Researcher: The target is the preprotein translocase subunit SecB from an unclassified Flavonifractor.

Target sequence: MSSTGNVESIVKLKHLYFDKINFWRSGAKVSANDLVLNFTKSYEFNEAHDGCLVRLECNIHDATNAIIRLSVSVTGEFLCSETNLVRRDQLLRKNTLAILFPYVRSQISLVTAQPELVPIVLPPMNIESVFENSEES

Starting minibinder: SVTMTLKEAYEIYERAYAEALAKIRESAREVKRRRGKGDIPSREEAIEAMRDVRGKYMDDNEEVLEAFAEAFLEVLRNN

Structure prediction before any mutation:
Amino acid sequence: MSSTGNVESIVKLKHLYFDKINFWRSGAKVSANDLVLNFTKSYEFNEAHDGCLVRLECNIHDATNAIIRLSVSVTGEFLCSETNLVRRDQLLRKNTLAILFPYVRSQISLVTAQPELVPIVLPPMNIESVFENSEES
Amino acid sequence: SVTMTLKEAYEIYERAYAEALAKIRESAREVKRRRGKGDIPSREEAIEAMRDVRGKYMDDNEEVLEAFAEAFLEVLRNN
Repeated sequence: MSSTGNVESIVKLKHLYFDKINFWRSGAKVSANDLVLNFTKSYEFNEAHDGCLVRLECNIHDATNAIIRLSVSVTGEFLCSETNLVRRDQLLRKNTLAILFPYVRSQISLVTAQPELVPIVLPPMNIESVFENSEES
Repeated sequence: SVTMTLKEAYEIYERAYAEALAKIRESAREVKRRRGKGDIPSREEAIEAMRDVRGKYMDDNEEVLEAFAEAFLEVLRNN
């Protein structure tokens, strides 16, 4: 994706690593539509509040939790040069998740590209909205 | 923590995509109504304009932006 907006120059990903990749399967047939997805996030802000370690984790299992289980967690270190404190906090809490989500999607697909398994592919949904809507419900 | 099925995740994505397209086409019809002579934007200008509309609905994705820009321009051109 080509981006020319100020947001990309304002929020910078300095360091990225997958802190967890766990995959187990029984070998039994998997029904993809019934897989259960669980998303979690966490933030560790620095003292100046211009940087944050942001973690995004996706856990996947079948309905019985006995056929297939997968966990992928990524951590990114972000810096934000925005001078408005409210907007800076919003960028560090929201845009960072949007930056991390494709990495989680890609890793899930890569890990599940296995013999006799249809790879698990997440849709390119707005992960920020997914979290926000669940909090309002 | 948010939990859903993979089916539900795709349903959420499909609704967001449909809402975004509807909003884009609505915006294009308003522009067409007001535009006067020959003010159809370039493909690149349309793509840039779609970034704000897209961001509310779904993840950043160049193919989606291109599809949205094409839908917008299609309305302006009277396909």

Modeller: All structures and binding changes discussed here are computed predictions, not laboratory measurements.

Researcher: Do the binder replacements Tyr10Val, Glu48Ser and Glu62Met together improve or spoil binding?

Modeller: They are predicted to do neither. In the first helix, Val10 still rests on target Pro123 but cannot make tyrosine's hydrogen bond to the target's Val121 backbone. Binder Leu6 also leaves target Leu122, while positions 48 and 62 have no stable contact before or after. The starting design remains the template, the best design so far, on which each mutant is built.

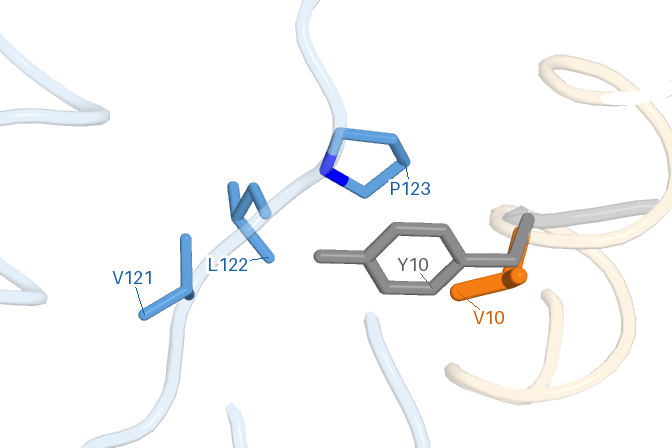
Tyr10Val near target Val121, Leu122 and Pro123, with the old side chain gray, the new one orange and target residues blue. Dashes in these pictures mark polar contacts in a single prediction; the text counts only contacts that most of the models share.

Researcher: Would Asn61Ile count as affinity maturation?

Modeller: No, predicted affinity erodes sharply. Neither residue at this loop position holds the target, but binder Asp59 loses its packing and backbone hydrogen bond with target Pro124, and binder Ala9 leaves target Met125. A branched, hydrophobic side chain may distort the loop.

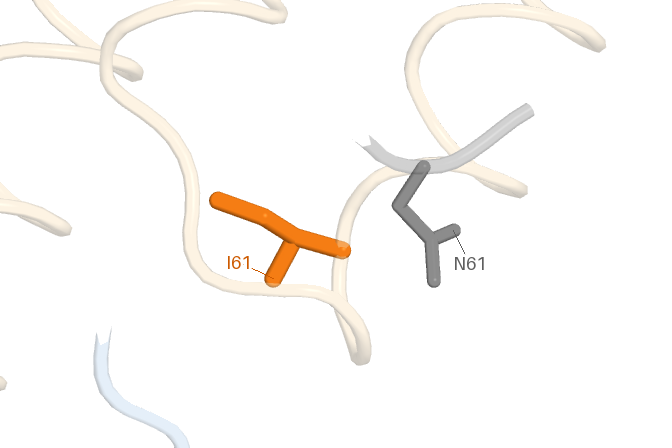
Asn61Ile, with the old binder laid onto the new pose and no target residue close enough to draw.

Researcher: Should Gly55Pro be avoided, or not?

Modeller: Not necessarily; it is modelled as neutral. This second-helix position gives up a faint touch with target Asn126. Binder Ala9's contact with target Met125 and binder Asp59's backbone bond disappear again, so those two losses alone seem insufficient to explain the previous drop.

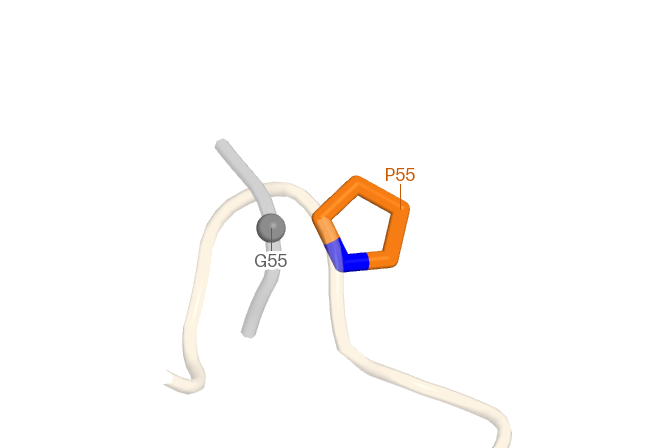
Gly55Pro, with no target residue near enough to show.

Researcher: True or false: Leu65Phe would alter recognition of the target?

Modeller: False; predicted recognition stays steady. This third-helix position makes no lasting target contact with either hydrophobic side chain.

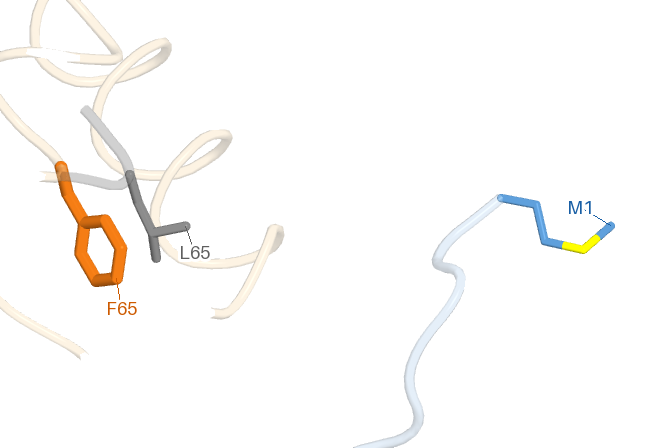
Leu65Phe with target Met1.

Researcher: Is the Lys56Met mutant a better binder than the template?

Modeller: No, they are predicted to be on par. Both residues merely graze target Asn126 from the second helix, suggesting that the positive charge contributes little here.

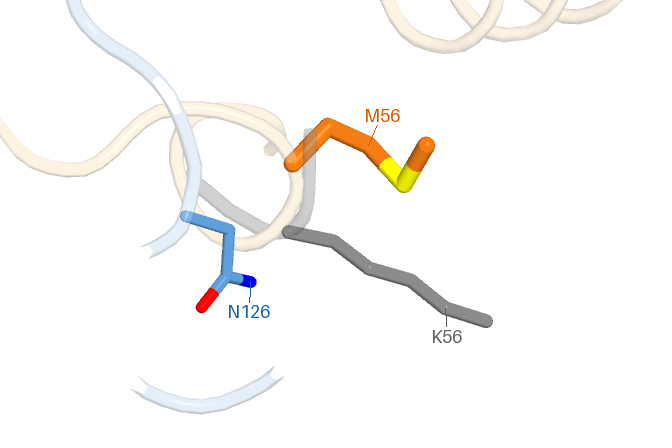
Lys56Met near target Asn126, with the old binder laid onto the new pose.

Researcher: Say we combine Arg51Glu, Lys56Arg and Asp60Asn. Gain, loss or no real change?

Modeller: No real change in computed binding. Binder Arg56 hydrogen-bonds through its backbone to target Asn126, while binder Lys7 loses its backbone bond to target Asn33. Positions 51 and 60 have no stable partner in either design, which may be why their charges can change.

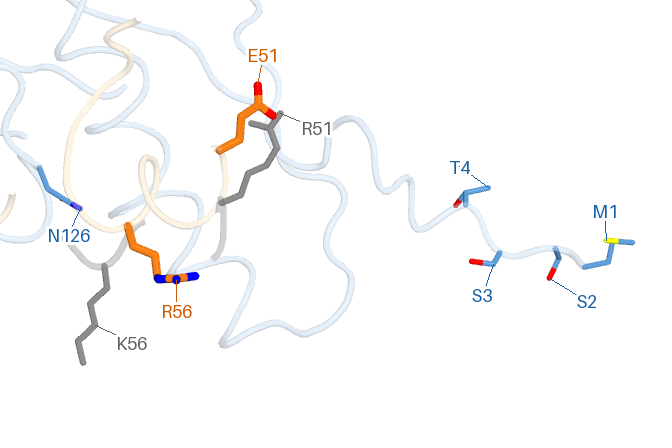
Lys56Arg and Arg51Glu with target Met1 to Thr4 and Asn126.

Researcher: Do Gly55Phe, Asp60Asn and Asn61Ser together improve or spoil binding?

Modeller: They greatly improve predicted binding, and this mutant becomes the template. Where glycine only brushed target Asn126, Phe55 makes a backbone hydrogen bond to it and lies against target Asn95. In the binder's loop, previously unengaged position 60 now shares a backbone bond with target Ala98 and contacts Ile99, while Ser61 lightly touches target Pro102, Arg105 and Pro124.

Binder Arg51 and Arg54 also form salt bridges with target Glu8, although binder Glu62 comes near that like charge. The second helix and loop seem to settle onto a broader surface. No single replacement can take the credit, and Asp60Asn brought no net gain in its earlier combination.

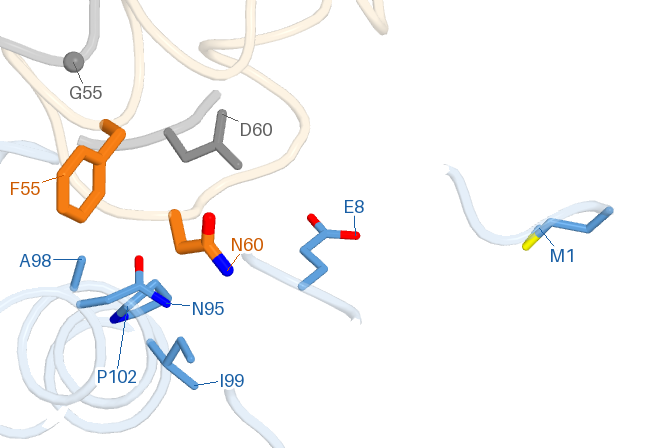
Asp60Asn and Gly55Phe with target residues including Glu8, Asn95, Ala98 and Ile99.

Researcher: Would Leu6Trp, Met58Val and Asp59Met mature affinity?

Modeller: No, modelled affinity falls steeply. In the loop, Met59 keeps aspartate's packing but cannot form its salt bridge with target Arg105, and position 58 remains peripheral. The bulky Trp6 trades target Leu122 for Asn33 and Leu37, while binder Lys7 loses hold of Asn33. Lost charge pairing, crowding or both could be responsible.

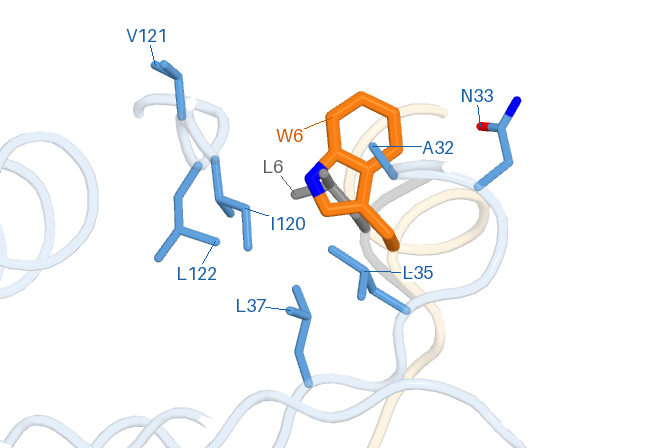
Leu6Trp with target residues including Ala32, Asn33, Leu35, Leu37 and Leu122.

Researcher: Is Tyr13Phe one to use or avoid?

Modeller: Avoid; predicted binding drops heavily. The first-helix ring still sits against target Pro123 and Pro124, yet both salt bridges to target Glu8 vanish, as does binder Phe55's contact with target Asn95. The local contacts do not explain why the hydroxyl matters.

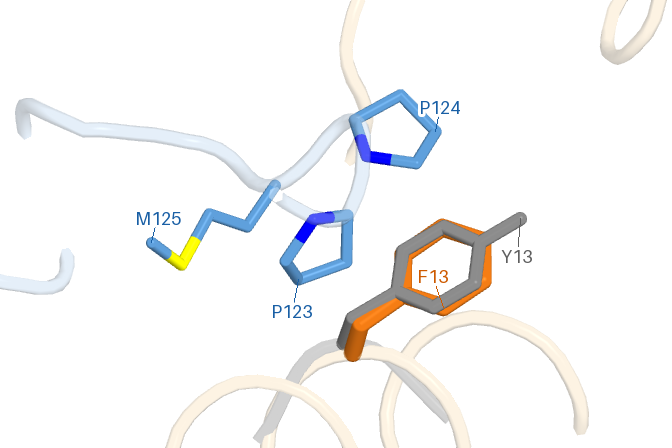
Tyr13Phe beside target Pro123, Pro124 and Met125.

Researcher: True or false: Met4Leu would alter recognition?

Modeller: True, it is expected to impair it. This binder strand residue keeps its backbone pairing with target Leu37, but its packing shifts from Leu37 to target Phe39 and Val130. Flexible, unbranched methionine may fit this spot better.

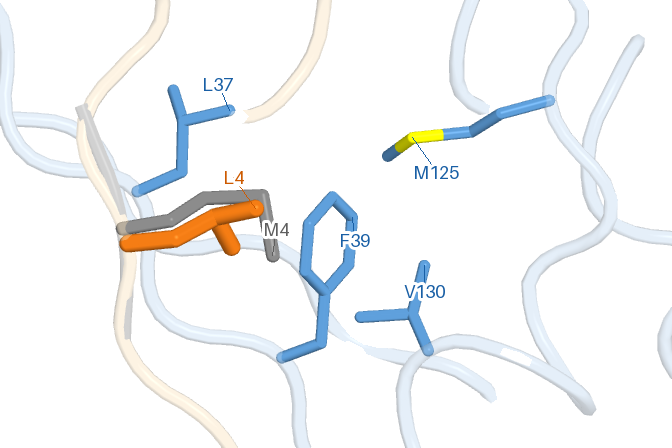
Met4Leu among target Leu37, Phe39, Met125 and Val130.

Researcher: Is the Arg51Tyr mutant a better binder than the template?

Modeller: No, it is predicted to be far poorer. Uncharged tyrosine cannot replace the salt bridge to target Glu8. Binder Arg54 loses its bridge too, and binder Phe55 and Asp59 leave target Asn95 and Pro102, respectively. Arg51 was replaceable in the starting design, so it seems to matter only once it reaches Glu8.

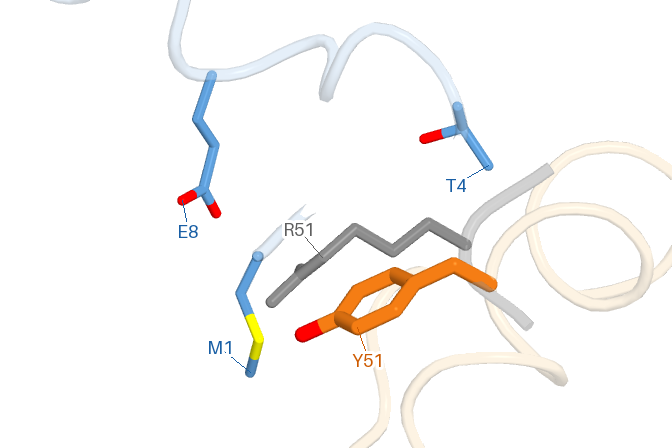
Arg51Tyr with target Met1, Thr4 and Glu8.

Researcher: Say we introduce Leu6Met, Lys7Arg and Tyr10Phe. Gain, loss or no real change?

Modeller: A large predicted loss. Met6 adds contacts with target Asn33 and Leu37, and Arg7 gains a salt bridge to target Asp34, but Phe10 lacks the hydrogen bond to target Val121. Farther away, the second helix loses its bridges to target Glu8 and its packing against Asn95, which may outweigh the additions. The Val121 bond was dispensable in the Tyr10Val mutant, so it is no certain culprit.

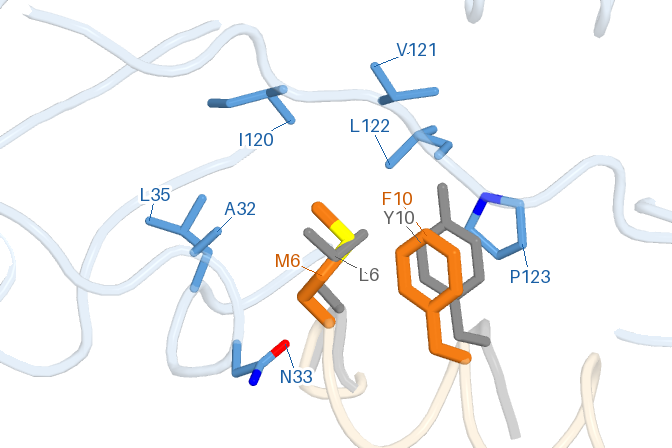
Leu6Met and Tyr10Phe with target residues including Asn33, Leu35, Val121 and Pro123.

Researcher: Do Val2Leu, Thr3Ile and Arg51Ala tend to improve or spoil binding?

Modeller: They badly spoil it in the prediction. On the binder's strand, Leu2 packs against target Phe39 instead of Ser134, and Ile3 touches target Asn38 without threonine's hydrogen bond. Both bridges to target Glu8 go, and binder Asn60 releases target Ala98 and Ile99. This resembles Arg51Tyr, though the strand replacements may contribute.

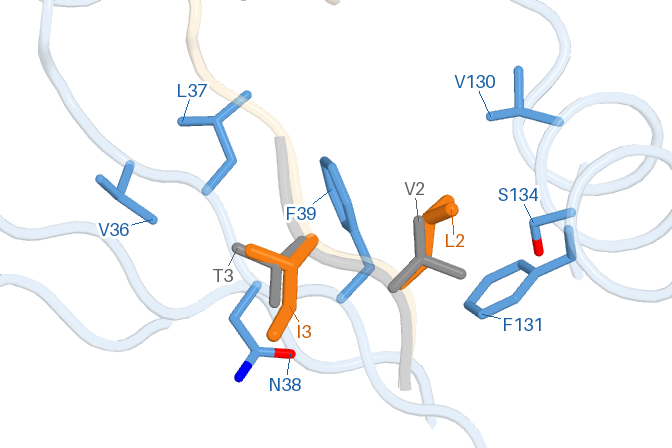
Val2Leu and Thr3Ile with target residues including Asn38, Phe39, Val130 and Phe131.

Researcher: Would Phe55Trp be an affinity-maturing change?

Modeller: No, computed affinity is much lower. Tryptophan loses the contact with target Asn95 and only skims Asn126. The bridges to target Glu8 and binder Ala9's contact with target Met125 also disappear. The larger ring may not fit where phenylalanine does.

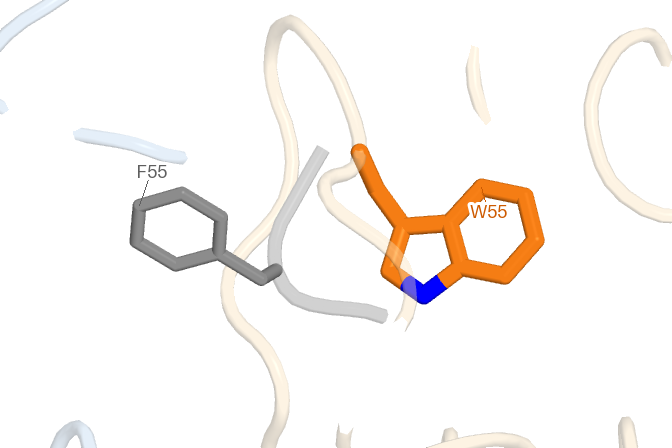
Phe55Trp, with the old binder laid onto the new pose and no target residue within drawing range.

Researcher: Should the combination of Met4Phe, Lys7Leu and Asp59Asn be used or avoided?

Modeller: Avoided; expected binding drops sharply. Phe4 adds packing with target Phe39 and Val130, but Leu7 loses the backbone bond to target Asn33. Asn59 gives up the salt bridge to target Arg105 and only brushes target Pro124 and Asn126. Asparagine is about aspartate's size, which points to charge, although this mutant does not isolate it.

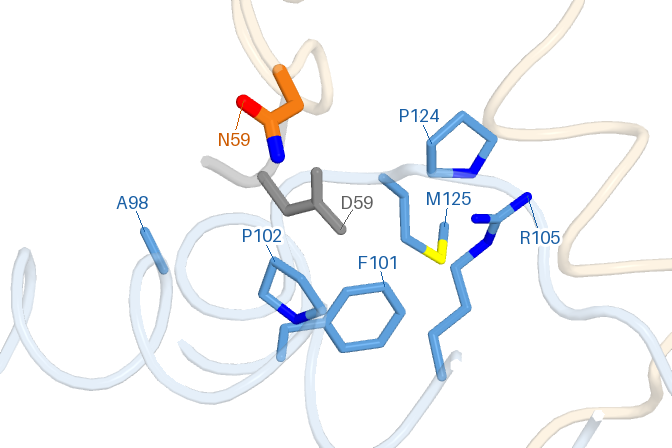
Asp59Asn with target residues including Phe101, Pro102, Arg105 and Pro124.

Researcher: True or false: Phe55His would alter recognition?

Modeller: True, predicted recognition is severely impaired. Histidine keeps the backbone bond to target Asn126 but not the packing against Asn95, and both bridges to target Glu8 are lost. Taken with tryptophan, this suggests that aromaticity is not enough: phenylalanine's size and nonpolar face seem to suit the site.

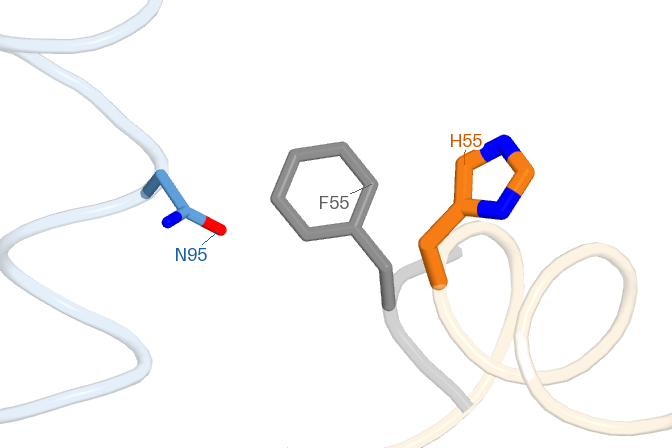
Phe55His beside target Asn95.

Researcher: Is the Ile47Lys mutant a better binder than the template?

Modeller: Yes, it is predicted to bind better, and it becomes the template. Neither residue at this second-helix position makes a stable target contact, but binder Glu62 no longer sits close to target Glu8. Relief of that repulsion, or extra positive charge on the helix facing Glu8, may help indirectly.

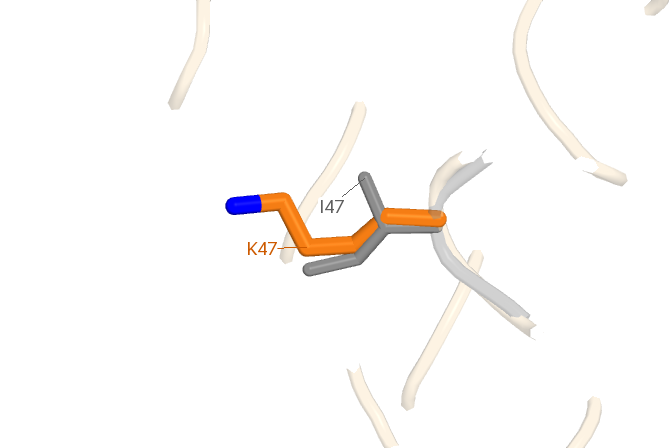
Ile47Lys, with no target residue near enough to show.

Researcher: Say we put in Met4Phe, Arg51Trp and Asp59His. Gain, loss or no real change?

Modeller: A large loss in modelled binding. Phe4 reaches more hydrophobic target residues, but Trp51 leaves target Glu8, as does binder Arg54. His59 retains only packing against target Pro124, with no bridge to Arg105. Extra contact along the strand apparently cannot make up for losing both charged anchors.

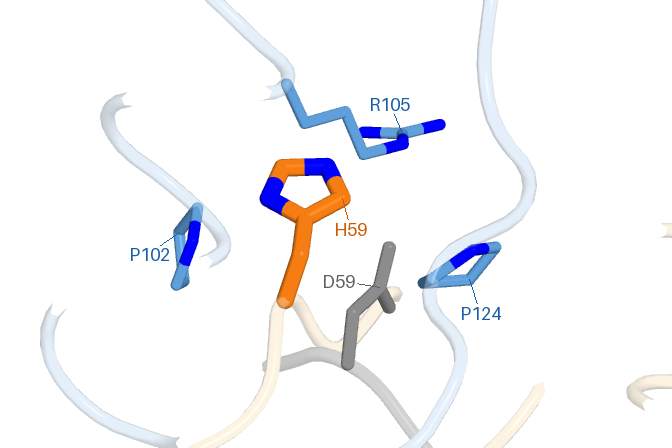
Asp59His near target Pro102, Arg105 and Pro124, with the old binder laid onto the new pose.

Researcher: Do Lys7Phe, Met58Leu and Asp59Glu improve or spoil binding?

Modeller: They are predicted to spoil it. Glu59 preserves aspartate's contacts, including the bridge to target Arg105, and adds a backbone bond to target Met125. Leu58 stays peripheral, but Phe7 loses the backbone bond to target Asn33, and binder Val64 leaves target Pro124. The decline is smaller than in the other position 59 mutants, consistent with a role for negative charge, though all carry additional replacements.

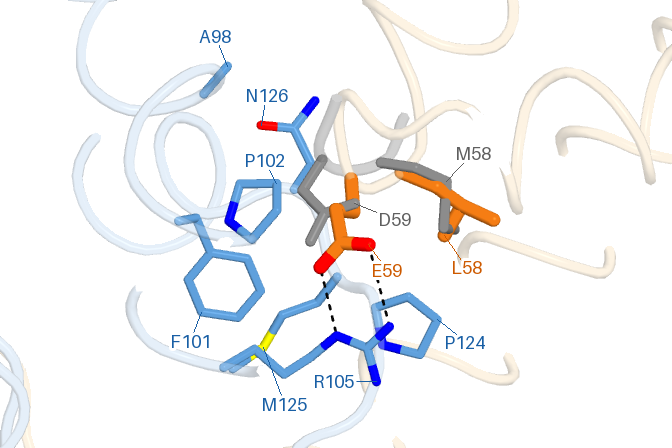
Asp59Glu and Met58Leu with target residues including Arg105, Pro124, Met125 and Asn126.

Researcher: Which design is best overall?

Modeller: The one carrying Ile47Lys, Gly55Phe, Asp60Asn and Asn61Ser. It is predicted to bind far better than the start, and its interface is modelled with confidence.

Final sequence: SVTMTLKEAYEIYERAYAEALAKIRESAREVKRRRGKGDIPSREEAKEAMRDVRFKYMDNSEEVLEAFAEAFLEVLRNN

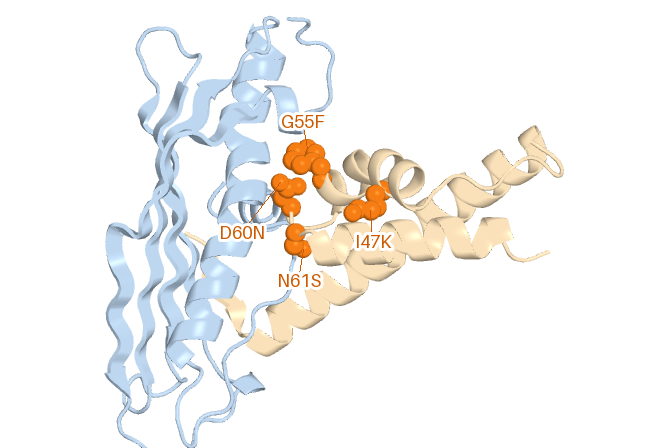
The final complex, with the target pale blue, the binder pale orange and side chains that differ from the start as orange spheres.

Researcher: What does this target want from a binder?

Modeller: The predictions favor a binder strand whose Val2 and Met4 pair with the backbone of target Phe39 and Leu37, with polar Thr3 bonding to target Asn38. In the first helix, Leu6 and Lys7 hold the backbone of target Leu35 and Asn33, while Ala9, Tyr10 and Tyr13 cover target Pro123 to Met125.

They also favor a second patch: positive Arg51 and Arg54 facing target Glu8, Phe55 against target Lys94 and Asn95, an acidic residue at 59 for target Arg105, and Asn60 against target Ala98 and Ile99. Binder Lys47 appears to help without a direct contact.

On the binder, they disfavor leucine at 4, phenylalanine at 13, tryptophan or histidine at 55, isoleucine at 61, and removing Arg51 once it is paired. Mutants that add packing elsewhere while giving up the salt bridges are consistently predicted to bind less well.